Researcher: The target is a DUF35 domain-containing protein from Alphaproteobacteria: MKEQQSFAPEFEHFYDYARQGELRFPKCESCGRFHWYPMKRCPHCRSEKIGWGQVRRNGTLFSWTVVRHAFDPAFADRLPYMVGLVEFDDAPGVRFVTNLTGADAEAVHIGMELEPVFAASNDPHPLVTFRPARAVDRA

The starting minibinder is: GREDLLEAMQQMLAFVQNAAEEGEDREEAEEQLEQLFNRFFKDFKDSPEARSMYKFLKRVIKQLYQ

Folding the sequences together gives this model.
């Protein structure tokens, strides 16, 4: 079932924008509300008129967890890894699930400012991950 | 793979977020989440990774219902 295994048309838009370095989320053209996961029908008003609104500001960490267990030796060098839920002021209601990189778990906290990292590879690696926003460093 | 797990979690989060926005009882939302989780992760539900993700989803429910 193509809609269950792959929301391919809707997902391809997200991936196409991400390959251009643009973070965009579905935005209903009828009610104006954002949502995430890409789907045919707005979860708020059931409209099928779905657009794509761009996020231009950094995200904020809503929640996160550390994964410390892997039974696959291929991932032994990547433990621990983090999964985070990221929200955005300019896409209210979106909570995007992905990996957090670029920091140890001890440095991560709810409310932390995060910037997107766009992967160059198309393979099963998450195309968009997040890392701590870079501080302006005058040293 | 890991990407499939993240996508399944995202779909369950969309359900939970809509339930919280519509004022559904938290306990009922948690019961429905458990049913969804067992369906999505039936082949992995005993793995430490799946258990960690489920615990995380329940923590997110608590945050959303605050």
């Amino acid at each position: 079932m193509k809609e269950q295994q792959s929301f391919a048309p809707e997902f391809e838009h997200f991936y196409d924008y991400a390959r251009q370095g643009e973070l965009r989320f579905p935005k209903c053209e009828s009610c104006g509300r954002f949502h995430w996961y890409p789907m045919k029908r707005c979860p708020h008003c059931r409209s099928e008129k779905i657009g794509w609104g761009q996020v231009r500001r950094n995200g904020t960490l809503f929640s996160w967890t550390v994964v410390r267990h892997a039974f696959d030796p291929a991932f032994a060098d990547r433990l621990p890894y983090m999964v985070g839920l990221v929200e955005f002021d300019d896409a209210p209601g979106v909570r995007f699930v992905t990996n957090l990189t670029g920091a140890d778990a001890e440095a991560v906290h709810i409310g932390m400012e995060l910037e997107p990292v766009f992967a160059a590879s198309n393979d099963p690696h998450p195309l968009v991950t997040f890392r701590p926003a870079r501080a302006v460093d005058r040293a | 793979g890991r990407e499939d797990l993240l996508e399944a979690m995202q779909q369950m989060l969309a359900f939970v977020q809509n339930a919280a926005e519509e004022g559904e009882d938290r306990e009922e939302a948690e019961e429905q989440l458990e049913q969804l989780f067992n369906r999505f992760f039936k082949d992995f539900k005993d793995s430490p990774e799946a258990r960690s993700m489920y615990k995380f989803l329940k923590r997110v429910i608590k945050q959303l219902y605050q």

Modeller: Every structure and outcome here is computed, with no experimental confirmation.

Researcher: The first trial is p.Glu3Asp + p.Leu13Ala in the binder. Glu3 grazes target His125, and Leu13 rests on target Leu85 and Val97. Beneficial, detrimental or neutral?

Modeller: Strongly detrimental in the prediction, with no reliable placement of the binder. Alanine may leave a gap over those hydrophobic residues, though neither swap is tested alone.

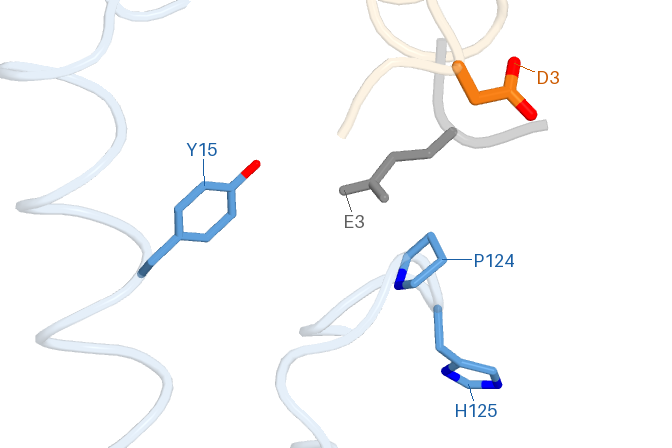
The p.Glu3Asp swap overlaid on the earlier pose, with the old side chain gray, the new one orange, and target Tyr15, Pro124 and His125 blue. Each close-up shows one of several predicted models, with close polar atoms joined by dashes; the text follows the consensus of the predictions, so the two can differ.

Researcher: Is p.Phe56Trp + p.Arg59Val worth it? Phe56 lies across target Ser63, Trp64 and Thr65, and Arg59 hydrogen-bonds to that tryptophan's backbone.

Modeller: Probably not; binding is predicted to fall sharply. No dependable pose emerges. The larger ring may crowd the strand, and valine's side chain cannot hydrogen-bond.

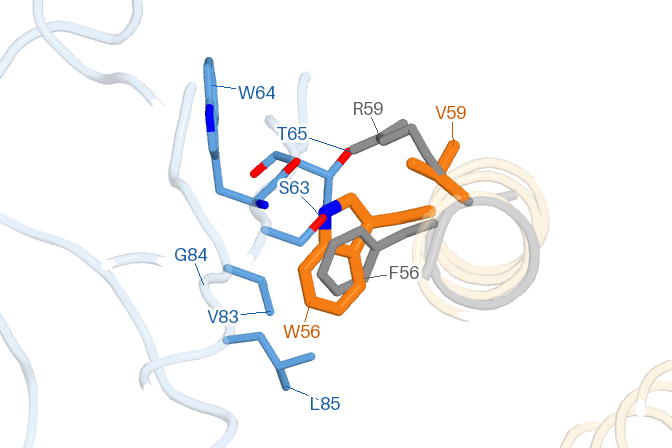
The p.Phe56Trp + p.Arg59Val swaps overlaid on the earlier pose, beside target Ser63, Trp64 and Thr65.

Researcher: Binder Gln17 hydrogen-bonds to target Arg95 and the Gly93 backbone. Quick check on p.Gln17Tyr: gain, loss or wash?

Modeller: A large predicted loss, leaving the pose uncertain. A rigid ring probably cannot reproduce the amide's two bonds.

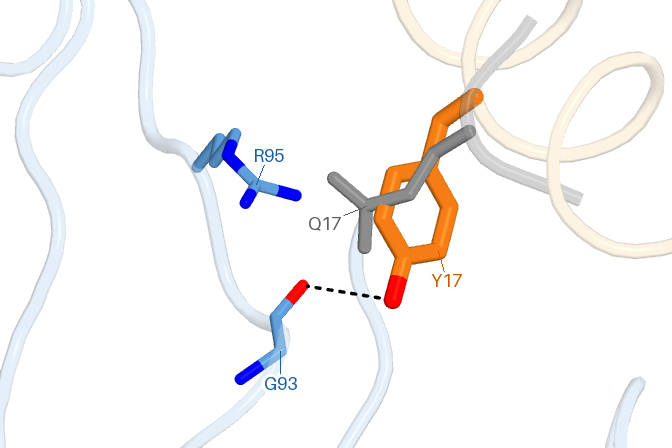
The p.Gln17Tyr swap with target Gly93 and Arg95.

Researcher: How would you label p.Gln10Asn? Gln10 sits against target Trp36, Tyr37 and Val97, hydrogen-bonding to Trp36 and the Val97 backbone.

Modeller: Beneficial, as modelled, and it becomes the running best. Asparagine keeps those contacts and adds target Phe96, although binder Leu64 leaves target Arg95. The shorter amide may fit more snugly.

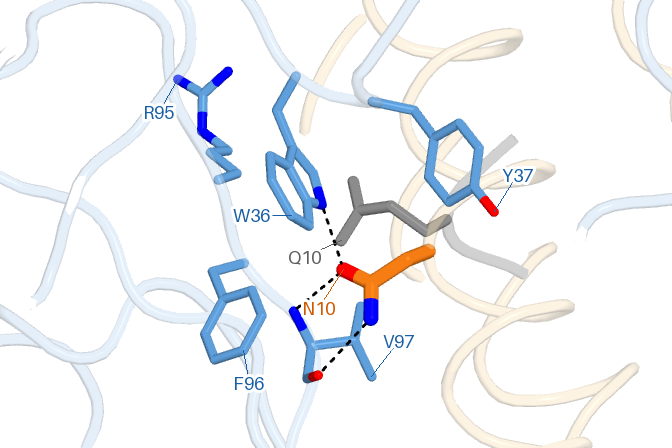
The p.Gln10Asn swap with target Trp36, Tyr37, Phe96 and Val97.

Researcher: Is p.Arg39Ile + p.Leu64Gln worthwhile? Arg39 has no stable contact, while Leu64 leans on target Phe62.

Modeller: Probably not; a steep drop in binding is predicted. Ile39 stays unengaged, Gln64 only brushes target Phe62 and Arg95, and binder Leu13 and Gln17 lose contacts. Putting a polar group against the aromatic ring is the likelier cause.

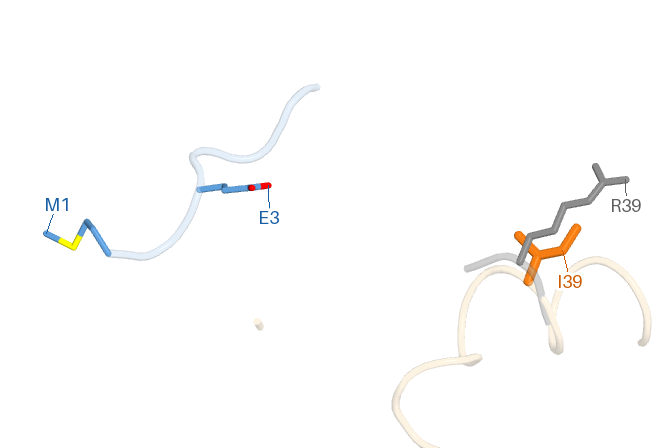
The p.Arg39Ile swap with target Met1 and Glu3.

Researcher: Gain, loss or wash for p.Asn10Asp + p.Glu21Ala? Asn10 bonds to target Trp36 and the Val97 backbone; Glu21 skims target His44.

Modeller: A heavy computed loss, without a trustworthy pose. Aspartate may bury a charge while removing a hydrogen-bond donor, but the alanine could contribute.

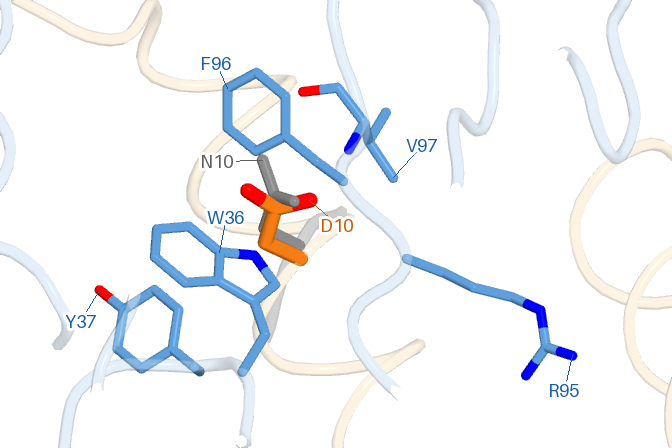
The p.Asn10Asp swap overlaid on the earlier pose, beside target Trp36, Tyr37 and Val97.

Researcher: Choose a label for p.Gln11Arg + p.Ala14Asn + p.Arg39Ala + p.Glu49Asp. Gln11 and Ala14 touch target Tyr37, Arg39 has no steady partner, and Glu49 hydrogen-bonds to target Tyr81.

Modeller: Detrimental, by prediction. Arg11 and Asn14 keep target Tyr37, Asn14 adds target Trp36, and Ala39 stays free. Asp49 loses the hydrogen bond, so its shorter reach may be responsible.

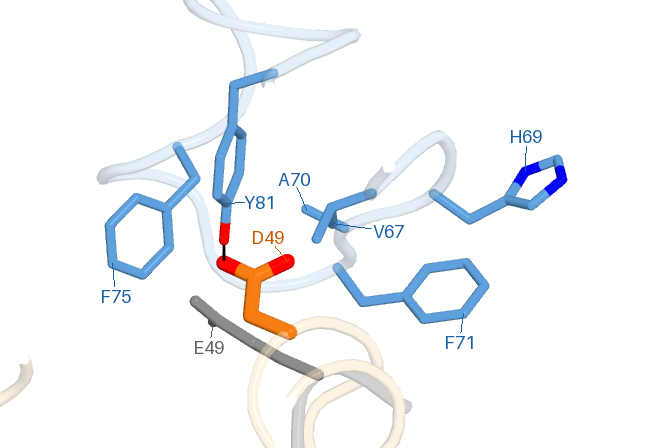
The p.Glu49Asp swap with target Val67, His69, Ala70 and Tyr81.

Researcher: Would p.Leu13Asn + p.Pro48Leu pay off? Leu13 covers target Leu85 and Val97, and Pro48 meets target His69.

Modeller: Probably not; much weaker binding is expected, and the binder cannot be placed reliably. Asparagine may be too short to cover that patch, though the two effects are inseparable.

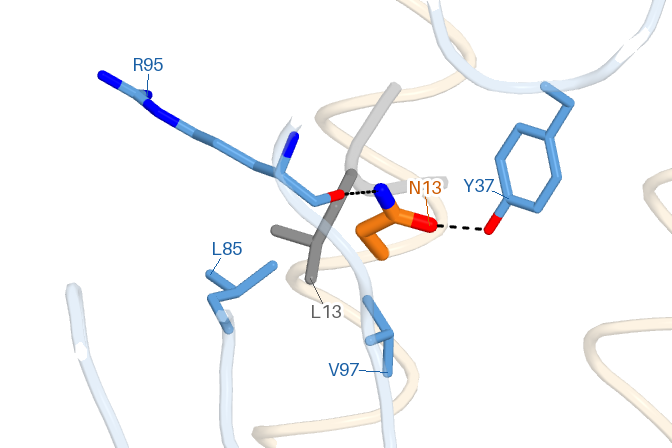
The p.Leu13Asn swap with target Leu85 and Val97.

Researcher: Quick check on p.Glu3Tyr + p.Gln11Met: gain, loss or wash? Glu3 grazes target His125 and Pro126; Gln11 contacts target Tyr37.

Modeller: A predicted gain, and both swaps carry forward. Tyr3 lies against target His125 and bonds to its backbone, Met11 keeps target Tyr37, and contacts form with target Phe71. Either side chain's added nonpolar surface could help.

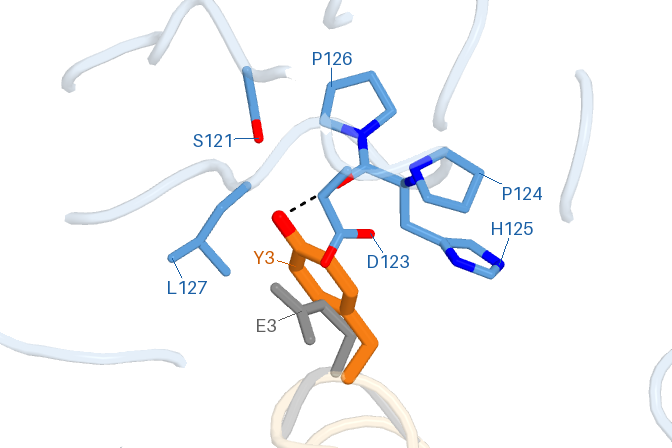
The p.Glu3Tyr swap with target Pro124, His125 and Pro126.

Researcher: Which label fits p.Arg59Glu? Arg59 hydrogen-bonds to the backbone of target Trp64.

Modeller: Detrimental in the prediction. Glu59 finds no lasting partner, and binder Gln63 loses its bond to the target Phe62 backbone. This strand edge probably favors a donor, which glutamate lacks.

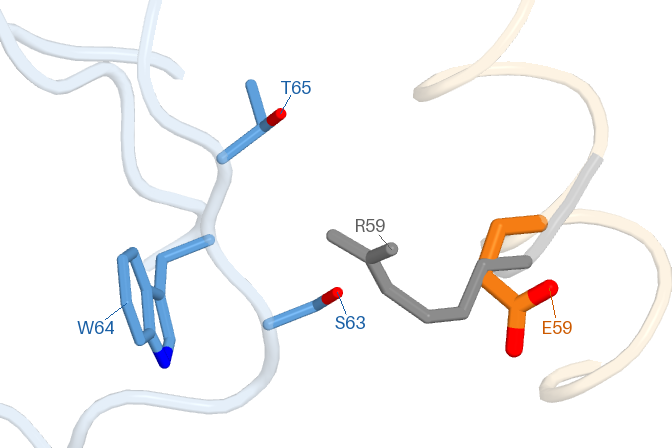
The p.Arg59Glu swap with target Ser63, Trp64 and Thr65.

Researcher: Is p.Met11Asp + p.Val60Ser worth it? Met11 rests on target Tyr37, and Val60 on target Leu85.

Modeller: Probably not; predicted binding falls steeply, with no credible pose. Both swaps put small polar groups at hydrophobic contacts, so either could be responsible.

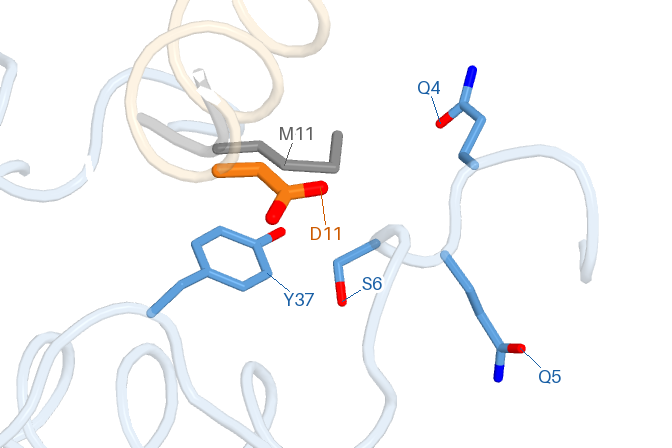
The p.Met11Asp swap with target Gln4, Gln5, Ser6 and Tyr37.

Researcher: Take p.Gln17Leu + p.Glu21Ile + p.Phe40Tyr + p.Phe41Leu. Gln17 bonds to target Gly93 and Arg95, Glu21 skims target His44, Phe40 lacks a steady contact, and Phe41 meets target Phe71. Gain, loss or wash?

Modeller: A large modelled loss, with the pose unresolved. Losing the Gln17 amide is a plausible cause, given the earlier tyrosine result, but the other swaps may matter.

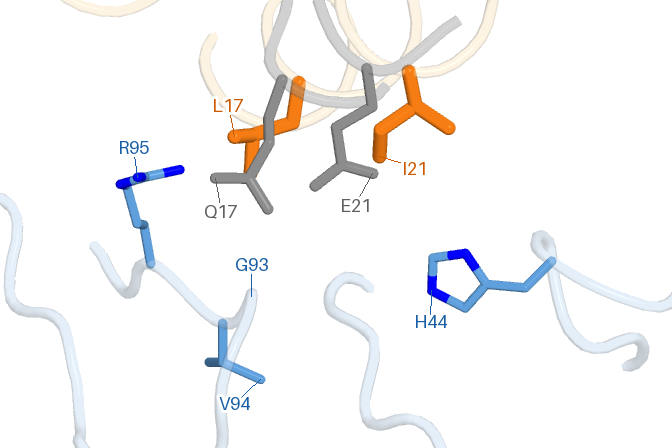
The p.Gln17Leu + p.Glu21Ile swaps overlaid on the earlier pose, beside target His44, Gly93 and Arg95.

Researcher: Binder Leu6 touches target Thr98. Is p.Leu6Tyr beneficial, detrimental or neutral?

Modeller: Neutral, as predicted, so leucine stays. Tyrosine adds target Val83, Val97 and Pro126, plus a hydrogen bond to target Asn99. The contacts don't explain why no gain follows.

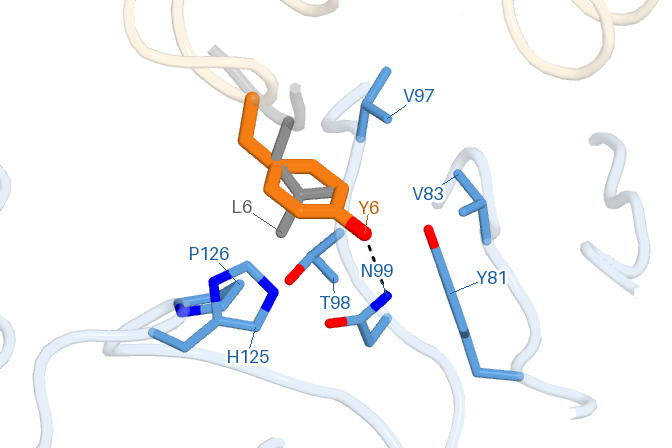
The p.Leu6Tyr swap with target Val83, Val97, Thr98, Asn99 and Pro126.

Researcher: Is p.Glu49Gln + p.Val60Leu worthwhile? Glu49 hydrogen-bonds to target Tyr81 and the Ala70 and Phe71 backbone; Val60 touches target Leu85.

Modeller: Probably not; binding is predicted to weaken greatly. Gln49 loses those bonds and touches only target Ala70, while Leu60 adds target Phe62. The loop may need a carboxylate to accept its hydrogen bonds, though leucine's bulk could also hurt.

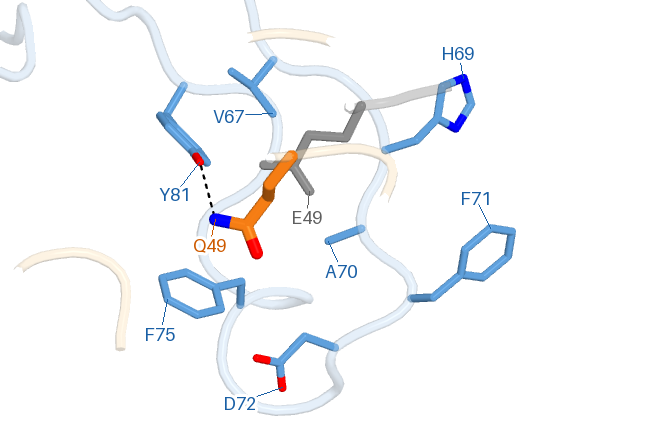
The p.Glu49Gln swap with target Ala70, Phe71 and Tyr81.

Researcher: Now p.Leu13Gln + p.Ser47Thr + p.Pro48Lys + p.Gln63Lys. Leu13 covers target Leu85 and Val97, Ser47 grazes target Phe71, Pro48 meets target His69, and Gln63 bonds to target Ser63 and the Phe62 backbone. Gain, loss or wash?

Modeller: A computed gain, giving a new running best. Gln13 and Lys48 keep the same partners, Thr47 settles against target Phe71, and Lys63 keeps target Phe62 but loses Ser63. Glutamine may supply the reach that alanine and asparagine lack at 13, but no single swap earns the credit.

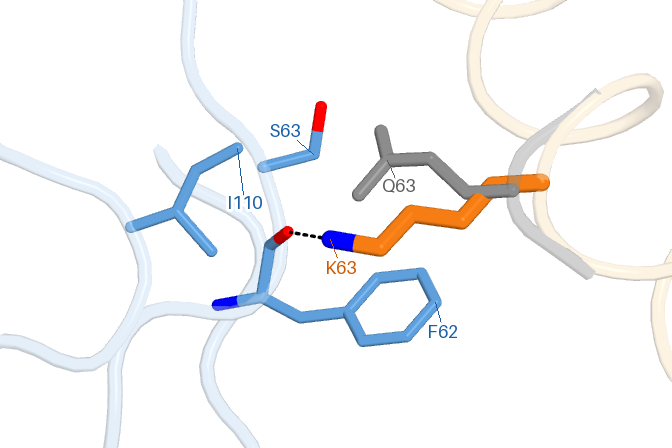
The p.Gln63Lys swap with target Phe62, Ser63 and Ile110.

Researcher: Binder Tyr3 now touches target Ala8 and hydrogen-bonds to target Glu10. Your label for p.Tyr3Phe?

Modeller: Strongly detrimental, by prediction. The pose shifts, Phe3 lands on target Phe71, and binder Gln13 leaves target Val97. The hydroxyl probably helps hold the binder's orientation.

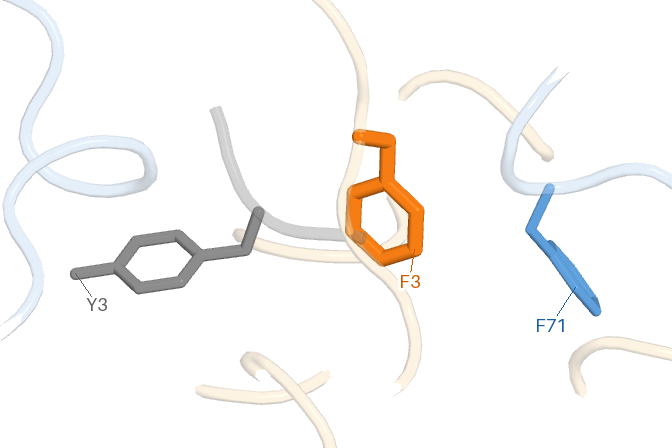
The p.Tyr3Phe swap with target Phe71, the old binder overlaid on the new pose.

Researcher: Would p.Asp4Thr + p.Ser52Lys pay off? Asp4 hydrogen-bonds to target His125, and Ser52 has no stable contact.

Modeller: Probably, yes. A gain in binding is predicted, and both join the running best. Thr4 meets target Gln4 and Ser6, while Lys52 bonds to the target Val66 backbone. Lysine's reach, threonine's packing or both may help.

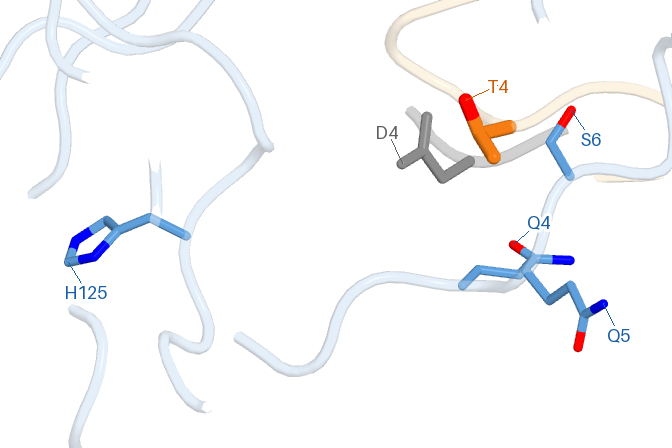
The p.Asp4Thr swap with target Gln4, Ser6 and His125.

Researcher: Gain, loss or wash for p.Gln13Trp + p.Gln17Ser? Gln13 covers target Leu85 and Val97; Gln17 bonds to target Gly93 and Arg95.

Modeller: A predicted loss. Trp13 trades target Val97 for Arg95, and Ser17 makes no lasting contact. Serine is probably too short for those bonds, and tryptophan may fit poorly.

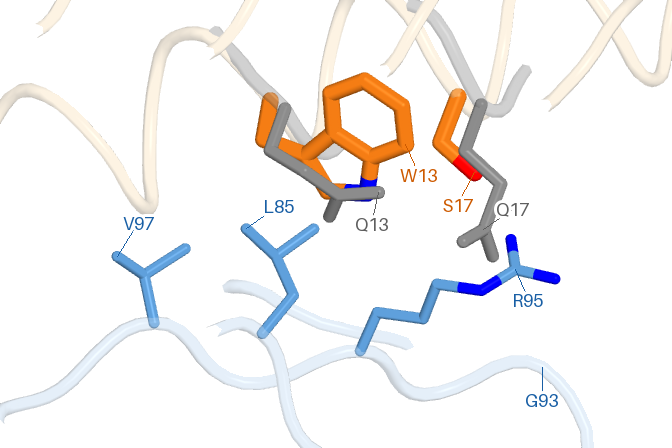
The p.Gln13Trp + p.Gln17Ser swaps with target Leu85, Gly93, Arg95 and Val97.

Researcher: Which design is best overall?

Modeller: The one carrying p.Glu3Tyr + p.Asp4Thr + p.Gln10Asn + p.Gln11Met + p.Leu13Gln + p.Ser47Thr + p.Pro48Lys + p.Ser52Lys + p.Gln63Lys. It is predicted to bind far better than the start, with a confidently modelled interface: GRYTLLEAMNMMQAFVQNAAEEGEDREEAEEQLEQLFNRFFKDFKDTKEARKMYKFLKRVIKKLYQ

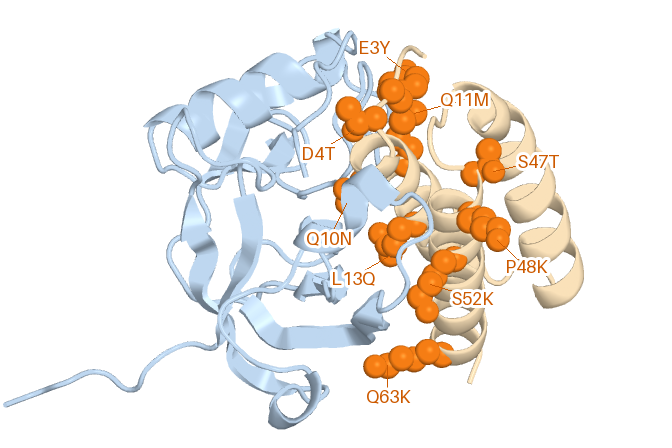
The final complex, with the target pale blue, the binder pale orange and the changed side chains as orange spheres.

Researcher: What does this target want from a binder?

Modeller: The predictions favor well-placed hydrogen bonds around a hydrophobic patch. Single swaps give the clearest support: on the binder, a short amide at 10 for target Trp36 and Val97, glutamine at 17 for target Gly93 and Arg95, tyrosine's hydroxyl at 3 for target Glu10, and a long donor such as arginine at 59 beside target Trp64 and Thr65.

Combined swaps suggest, less firmly, glutamate at 49 for target Tyr81, lysine at 52 for the target Val66 backbone, threonine at 4, and leucine or glutamine at 13 over target Leu85 and Val97. They also favor keeping nonpolar packing from binder Met11, Phe56, Val60 and Leu64.

The predictions argue against an acid at 59 and against losing the amide at 17 or the hydroxyl at 3. More tentatively, they disfavor acids at 10 or 11, short side chains at 13, tryptophan at 56, and polar residues at 60 or 64. Extra contacts alone, as with tyrosine at 6, need not improve predicted binding.